Substitutions in a nanobody against a Pelotomaculum MoaD/ThiS family protein

Target, the MoaD/ThiS family protein (possibly one domain of it): MIVLELYPPLEFKNGERKKCLAGRPEGVSAANLLEEVLQEINSSSGLACRPEDMLLVVDGRAAGGDFKVMDGQTVKIMLMAMGG

Starting nanobody, numbered sequentially along the chain: QVQLVESGGGLVQAGGSLRLSCTASGYTSSIYIMAWYRQAPGKERELVAAIKRGGHTYYADSVKGRFTISRDNTKNTVSLQMDSLKPEDTAVYYCNADLRKSFGEPGRDFWGQGTQVTVSS

Here is the predicted structure of the unmutated complex.
């Protein structure tokens, strides 16, 4: 199980900020996870967030798109703010 | 090879201020993300603040409004201004540099050796 946690102002379609996903034996790339999340967020909210606007933190470490997320990890997804 | 040199740590009374600085040398391009993490004894390392090449920032909730991250892209220097310091801010603070070209590209990160910040009550 992989836990996804969105930080304000981001929300999943149902208005929640946490979701659990099934993991895979070989892991899931952070890029693929984020693409799936953004597809949901952008379609439900009308936002146009892109991967480069995000900061991903996996178990206390910043992660790029090539990071392989394994079962039991938590992925925190944050929108980085301009100016500050 | 890329080297990160940290400075600015020390001992300060609660309510005081410190300014941390970190310079990346051995790398000529603008670094994708520079960040500060901290680790208190017996705790896991946590992200404190991060700043992207374009100026976008992130702050942990525990430091929002008190800490300010900034960078000088011409020297690959990141600074963390820490105001209204509390005893719970006591930790070793580590600079981190993420050298990837963009989010989707392969990359690697580098860590400084850490600088101690101690906030007395």
């Amino acid at each position: 199980m992989i836990v996804l946690e969105l930080y304000p102002p981001l929300e999943f379609k149902n208005g929640e900020r946490k979701k659990c996903l099934a993991g895979r034996p070989e892991g899931v790339s952070a890029a693929n996870l984020l693409e799936e999340v953004l597809q949901e967020i952008n379609s439900s909210s009308g936002l146009a967030c892109r991967p480069e606007d995000m900061l991903l933190v996996v178990d206390g470490r910043a992660a790029g798109g090539d990071f392989k997320v394994m079962d039991g990890q938590t992925v925190k997804i944050m929108l980085m703010a301009m100016g500050g | 090879q890329v080297q990160l040199v940290e400075s600015g740590g020390g001992l300060v009374q609660a309510g005081g201020s410190l300014r941390l600085s970190c310079t990346a040398s051995g790398y000529t391009s603008s670094i994708y993300i520079m960040a500060w993490y901290r680790q208190a004894p017996g705790k896991e390392r946590e992200l404190v603040a991060a700043i992207k090449r374009g100026g976008h920032t992130y702050y942990a909730d525990s430091v929002k409004g008190r800490f300010t991250i900034s960078r000088d892209n011409t020297k690959n220097t990141v600074s963390l201004q820490m105001d209204s310091l509390k005893p719970e801010d006591t930790a070793v603070y580590y600079c981190n540099a993420d050298l990837r070209k963009s989010f989707g590209e392969p990359g690697r990160d580098f860590w400084g050796q850490g600088t101690q910040v101690t906030v007395s009550s």

The site spanned the target's Leu55 and Met78 strands, adjoining loops and nearby helices. The nanobody's CDR2 lay along target residues 78–82, its CDR3 reached Leu34, Arg61 and Asp66, and its framework Tyr37 hydrogen-bonded to the target's Ala62 backbone. All structures and binding outcomes were computed from modelled interfaces, not measured. Each round modified the incumbent, the best design so far.

1. R100Y+D109G replaced two CDR3 residues that formed salt bridges, Arg100 with target Asp66 and Asp109 with target Arg61. Predicted affinity decreased. The variant had no reliable pose, plausibly because neither replacement could supply the complementary charge.

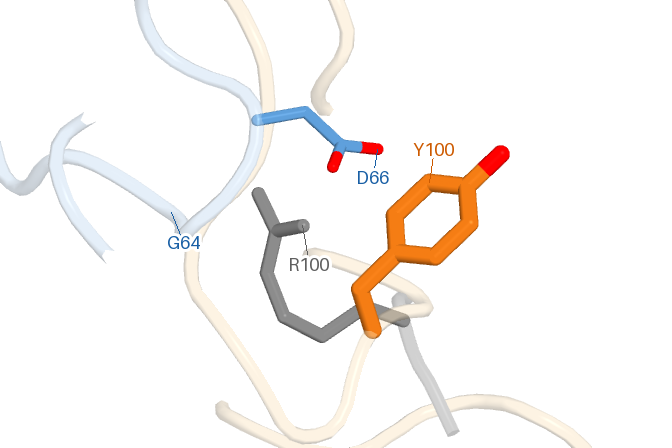
R100Y (old side chain gray, new orange) beside target Gly64 and Asp66 (blue). Here and below, any dashes link polar atoms that lie close in one sampled model; a bond that most other predictions lack is treated as absent in the text.

2. K52H+T57M altered CDR2, where Lys52 hydrogen-bonded to the target's Glu52 backbone and packed against Met80, and Thr57 paired backbone to backbone with target Ala81. The predicted advantage went to the incumbent. No dependable complex emerged; histidine may have been too short to replace lysine's bond.

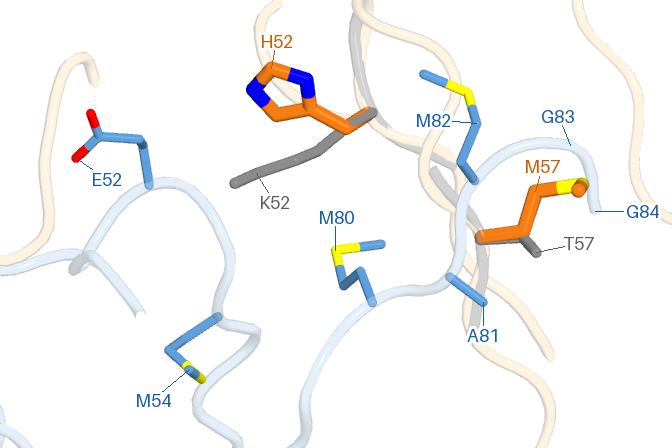
K52H+T57M overlaid on the earlier pose, near target Glu52, Met80 and Ala81.

3. Y32T+G54T+Y58F changed Tyr32, which grazed target Glu52, Gly54, which had no consistent contact, and Tyr58, which lay against target Leu55, Met78 and Met80. The variant performed worse than the incumbent in the model. Its placement was uncertain, and the responsible substitution could not be identified.

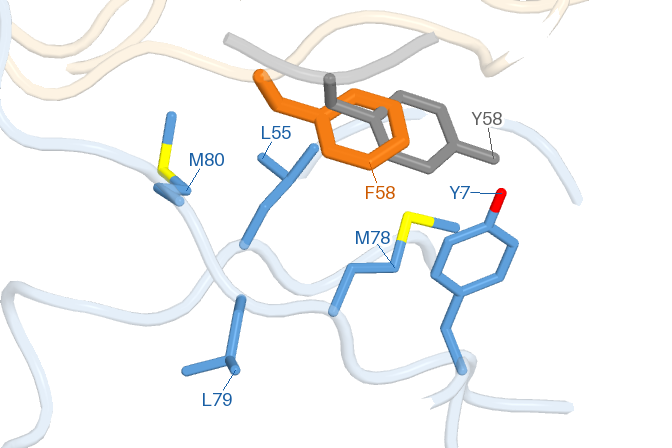
Y58F with target Leu55, Met78 and Met80.

4. T57Q+Y58Q+G104R replaced Thr57, the backbone partner of target Ala81, Tyr58 on the Leu55 patch, and CDR3 Gly104, which lacked a regular partner. The predicted outcome was a gain, and this variant became the incumbent. Gln57 kept the backbone bond and reached target Gly83. Gln58 retained Leu55 and Met78, lost Met80 and hydrogen-bonded to the Leu79 backbone. Arg104 met target Ala31 and formed a salt bridge with Glu35. Elsewhere, binder Leu47 bonded to target Gly60, while binder Ala50 and Asp61 met target Leu55 and Tyr7, respectively. The added polar bonds probably helped, although no substitution was tested alone.

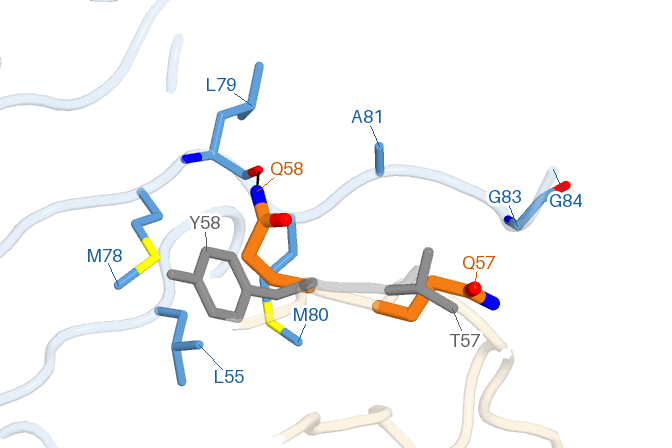
T57Q+Y58Q with target Leu55, Met78, Leu79, Ala81 and Gly83.

5. Y59D+F103L+D109R changed Tyr59, marginally touching target Met78, Asp109, paired with target Arg61, and Phe103, nestled among target Ala31, Leu34, Pro51, Glu52, Leu56, Gly64 and Gly65. The substitutions were expected to weaken binding greatly. No credible pose remained. Leucine may have underfilled the largely nonpolar pocket, and Arg109 may have repelled Arg61.

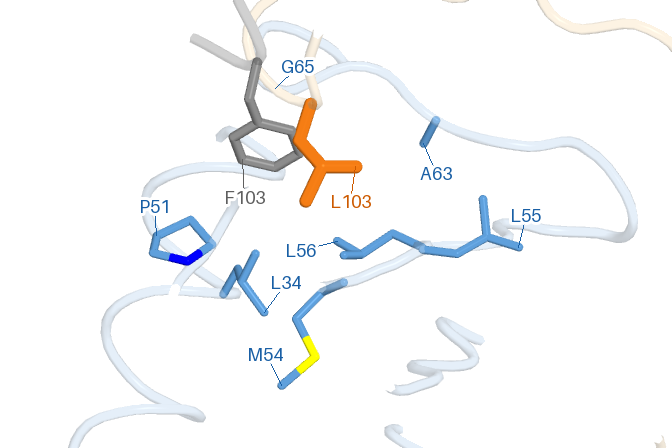
F103L among target Leu34, Pro51, Leu56 and Gly65.

6. I51L+G54T affected CDR2 Ile51 and Gly54, which brushed target Met80 and Met82, respectively. Affinity was predicted to fall. Neither new residue held a contact, and binder Leu47 lost its bond to target Gly60, although Gln58 gained Met80. A small shift of CDR2 was one possible cause.

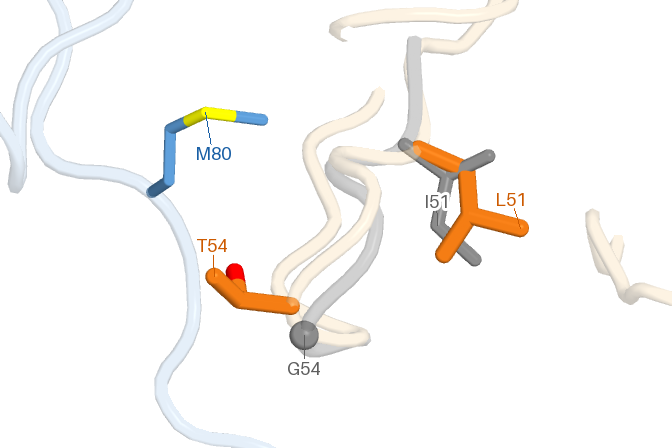
I51L+G54T near target Met80.

7. R100E+F103L replaced the salt-bridge partner of target Asp66 and the ring in the Leu34 pocket. The comparison of predicted binding strongly favored the incumbent. The variant could not be placed with confidence. Glutamate facing Asp66 probably added repulsion to any packing lost with the ring.

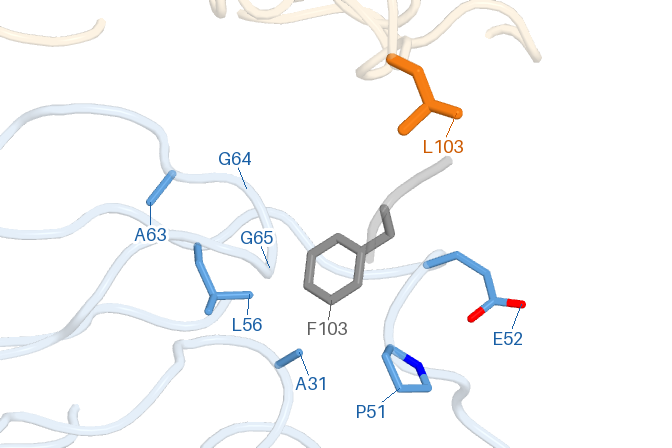
F103L overlaid on the earlier pose, among target Ala31, Pro51, Leu56 and Gly65.

8. Y32K+Q58L changed Tyr32, at the edge of target Glu52, and Gln58, which contacted target Leu55, Met78 and the Leu79 backbone. The modelled variant performed far worse than the incumbent. Its binding mode was unresolved. Leucine could not make glutamine's side-chain hydrogen bond, though Lys32 may also have contributed.

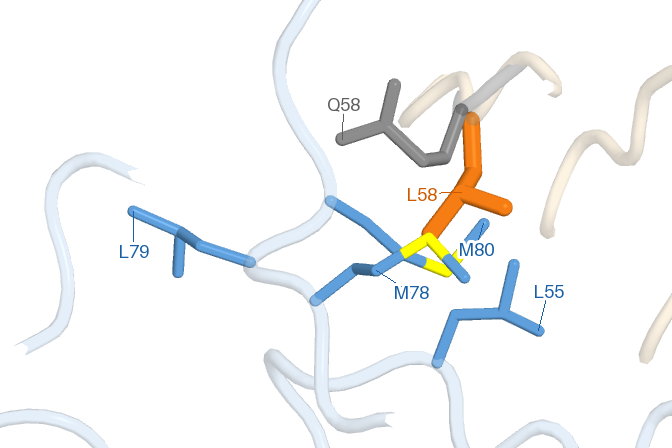
Q58L overlaid on the earlier pose, with target Leu55, Met78 and Leu79.

9. Q58E+D109N exchanged amide and acid at Gln58, bonded to target Leu79, and Asp109, paired with target Arg61. The computed outcome was a large loss. No trustworthy pose was found. Glutamate would bring charge to a nonpolar patch without a hydrogen-bond donor, and asparagine would forfeit the salt bridge.

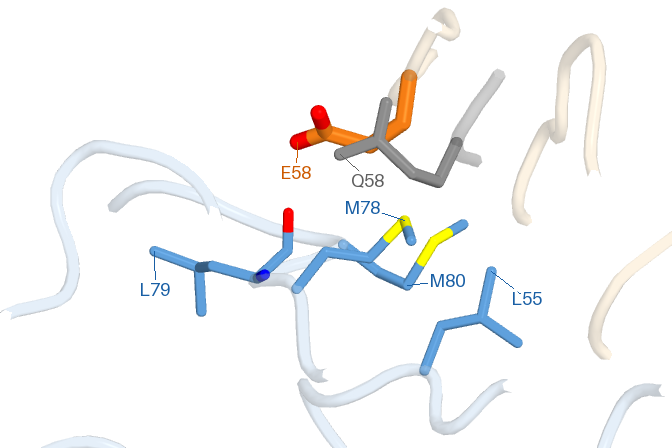
Q58E with target Leu55, Met78, Leu79 and Met80.

10. A50Y+Y59S+R104K changed Ala50, against target Leu55, Tyr59, skimming target Met78, and Arg104, against target Ala31 and Glu35. Binding was expected to weaken sharply. The model settled on no clear arrangement. Since lysine preserved the charge, crowding by the much larger Tyr50 seemed a likelier cause.

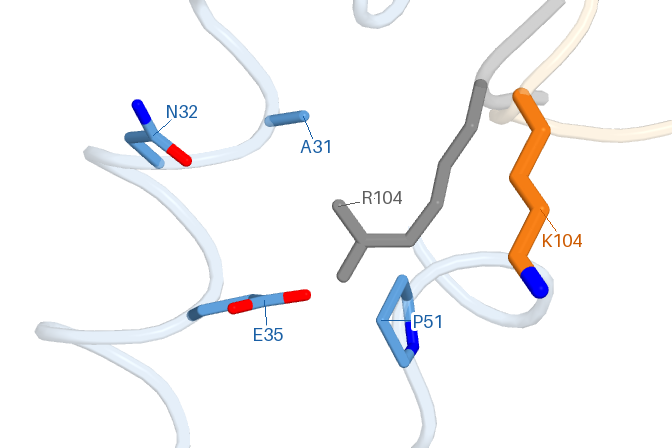
R104K with target Ala31, Asn32 and Glu35.

11. Q58N+G107L altered Gln58, on the target's Met78 strand, and CDR3 Gly107, whose backbone bonded to target Asp66. Predicted affinity dropped. The pose was unreliable; asparagine may have fallen short of Leu79, or leucine may have disturbed a turn suited to glycine.

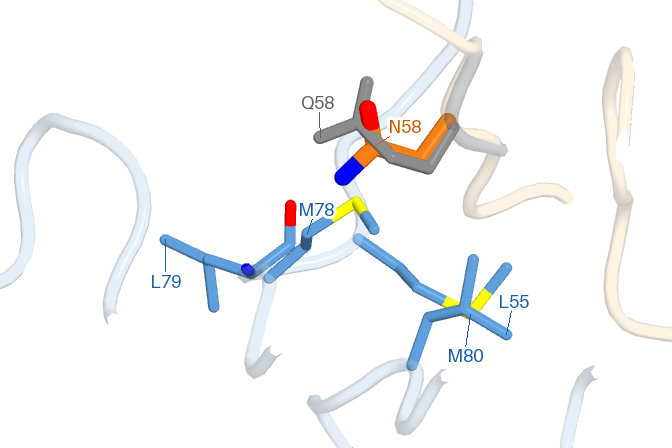
Q58N overlaid on the earlier pose, with target Leu55, Met78 and Leu79.

12. K52R+Y59V+R100A replaced Lys52, contacting target Glu52 and Met80, Tyr59, at the fringe of target Met78, and Arg100, paired with target Asp66. The incumbent held a large predicted advantage. No convincing complex formed. Alanine could not pair with Asp66, and arginine may have fitted the lysine site poorly.

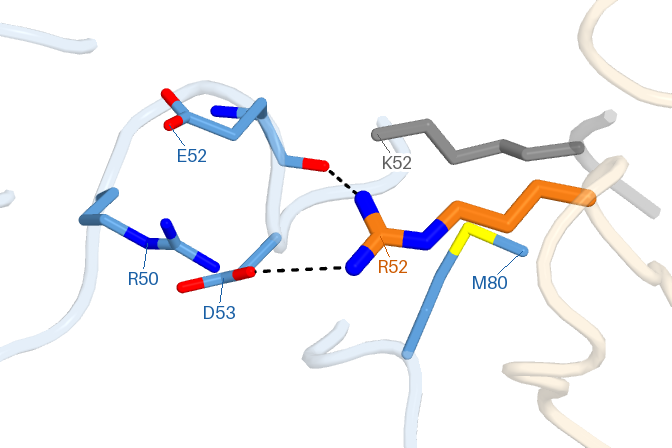
K52R with target Arg50, Glu52, Asp53 and Met80.

13. S30N+I33L changed two CDR1 residues, neither in sustained contact with the target. The variant performed better in the model and became the incumbent. Asn30 made no lasting contact, Leu33 lightly touched target Leu55, Ala62 and Met80, and binder Leu47 lost its bond to target Gly60. Leucine may have suited this nonpolar surface, but such faint contacts did not fully explain the result.

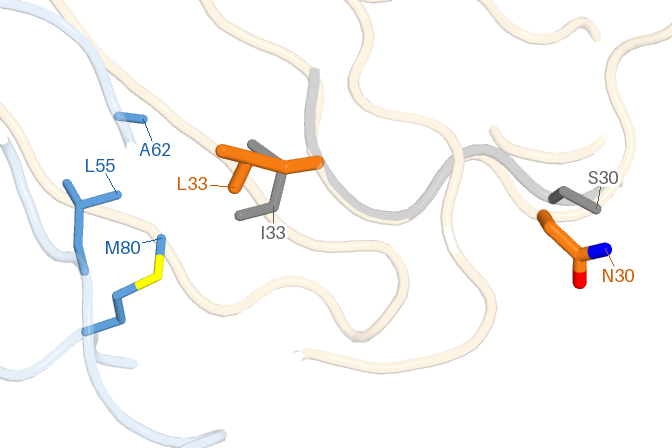
S30N+I33L with target Leu55, Ala62 and Met80.

14. L33F+G107R+D109F enlarged Leu33, near target Leu55, Ala62 and Met80, Gly107, now only grazing target Asp66, and Asp109, by now without a stable partner. The predicted outcome was a heavy loss. No pose was well supported, possibly because the added bulk crowded the interface or reshaped CDR3.

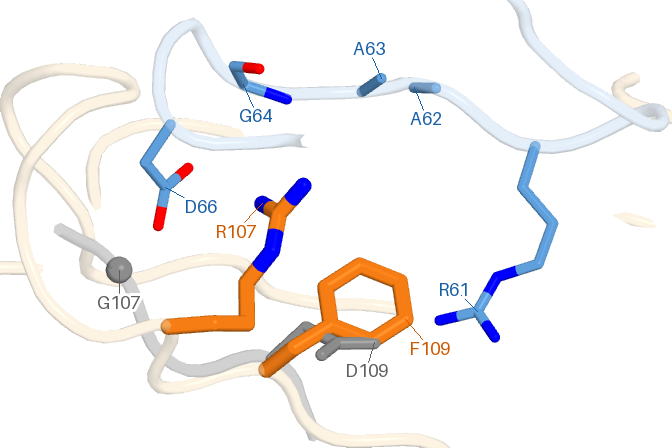
G107R+D109F overlaid on the earlier pose, near target Arg61, Ala62 and Asp66.

15. L33I+I51T reverted Leu33, with its three light contacts, and replaced Ile51, which brushed target Met80. Much weaker binding was expected. The variant lacked a dependable pose. Because earlier incumbents had tolerated Ile33, suspicion fell on Thr51, which may have supported CDR2 less well.

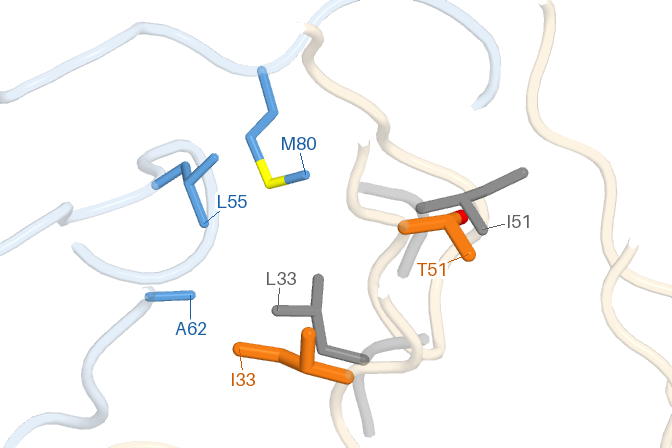
L33I+I51T with target Leu55, Ala62 and Met80.

16. Y32W+R104N+E105D changed Tyr32, grazing target Glu52, Arg104, still against target Ala31 but no longer bridging to Glu35, and Glu105, grazing target Asp66. Predicted affinity increased, and the variant became the incumbent. Trp32 packed against target Gly64, while Asn104 and Asp105 only brushed Ala31 and Asp66, respectively. The broad indole ring may have covered the exposed glycine backbone, though its effect was not isolated.

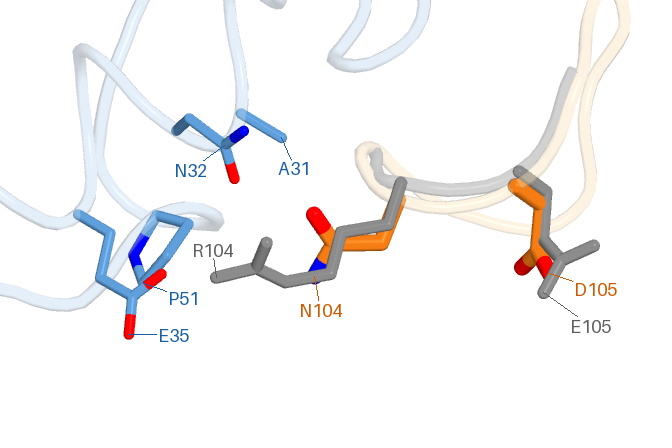
R104N+E105D with target Ala31, Asn32 and Glu35.

The last incumbent was the best design overall, carrying S30N+Y32W+I33L+T57Q+Y58Q+G104N+E105D. Its predicted binding was far better than the start's, and its modelled interface was moderately confident.

Final sequence: QVQLVESGGGLVQAGGSLRLSCTASGYTSNIWLMAWYRQAPGKERELVAAIKRGGHQQYADSVKGRFTISRDNTKNTVSLQMDSLKPEDTAVYYCNADLRKSFNDPGRDFWGQGTQVTVSS

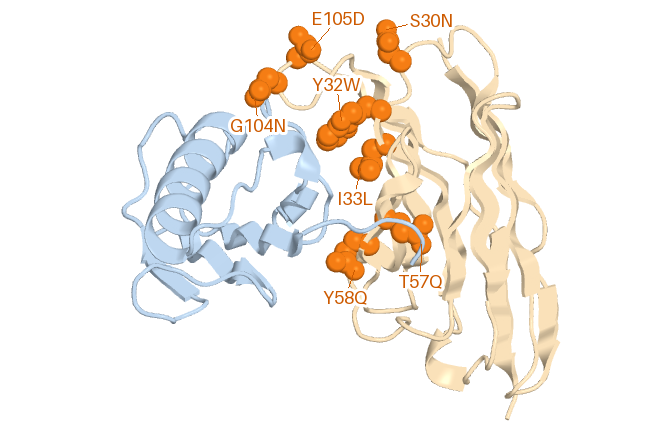
The final complex, target pale blue and nanobody pale orange, with side chains that differ from the start as orange spheres.

The predictions favored two main areas of contact, although combined substitutions left individual preferences tentative. In CDR3, they favored aromatic Phe103 in the target's Leu34, Pro51 and Leu56 pocket, positive Arg100 opposite Asp66, and Gly107 bonding to Asp66 through its backbone. In CDR2, they favored Lys52 reaching the target's Glu52 and Met54 backbones, His56 against residues 80–82, and Gln57 pairing with Ala81. Gln58 offered a long, neutral hydrogen-bonding side chain that packed on Leu55, Met78 and Met80 while reaching Leu79.

Around these, the favored binder had a large ring at 32 over target Gly64, leucine at 33, a small residue at 50 against Leu55, isoleucine at 51, and Tyr37 against Arg61 and Ala62. Salt bridges to target Glu35 and Arg61 were absent from the final interface. The predictions disfavored variants that removed the charge at binder position 100, shrank Phe103, replaced Lys52 or Gln58, or added bulk at 50, 54 or 107.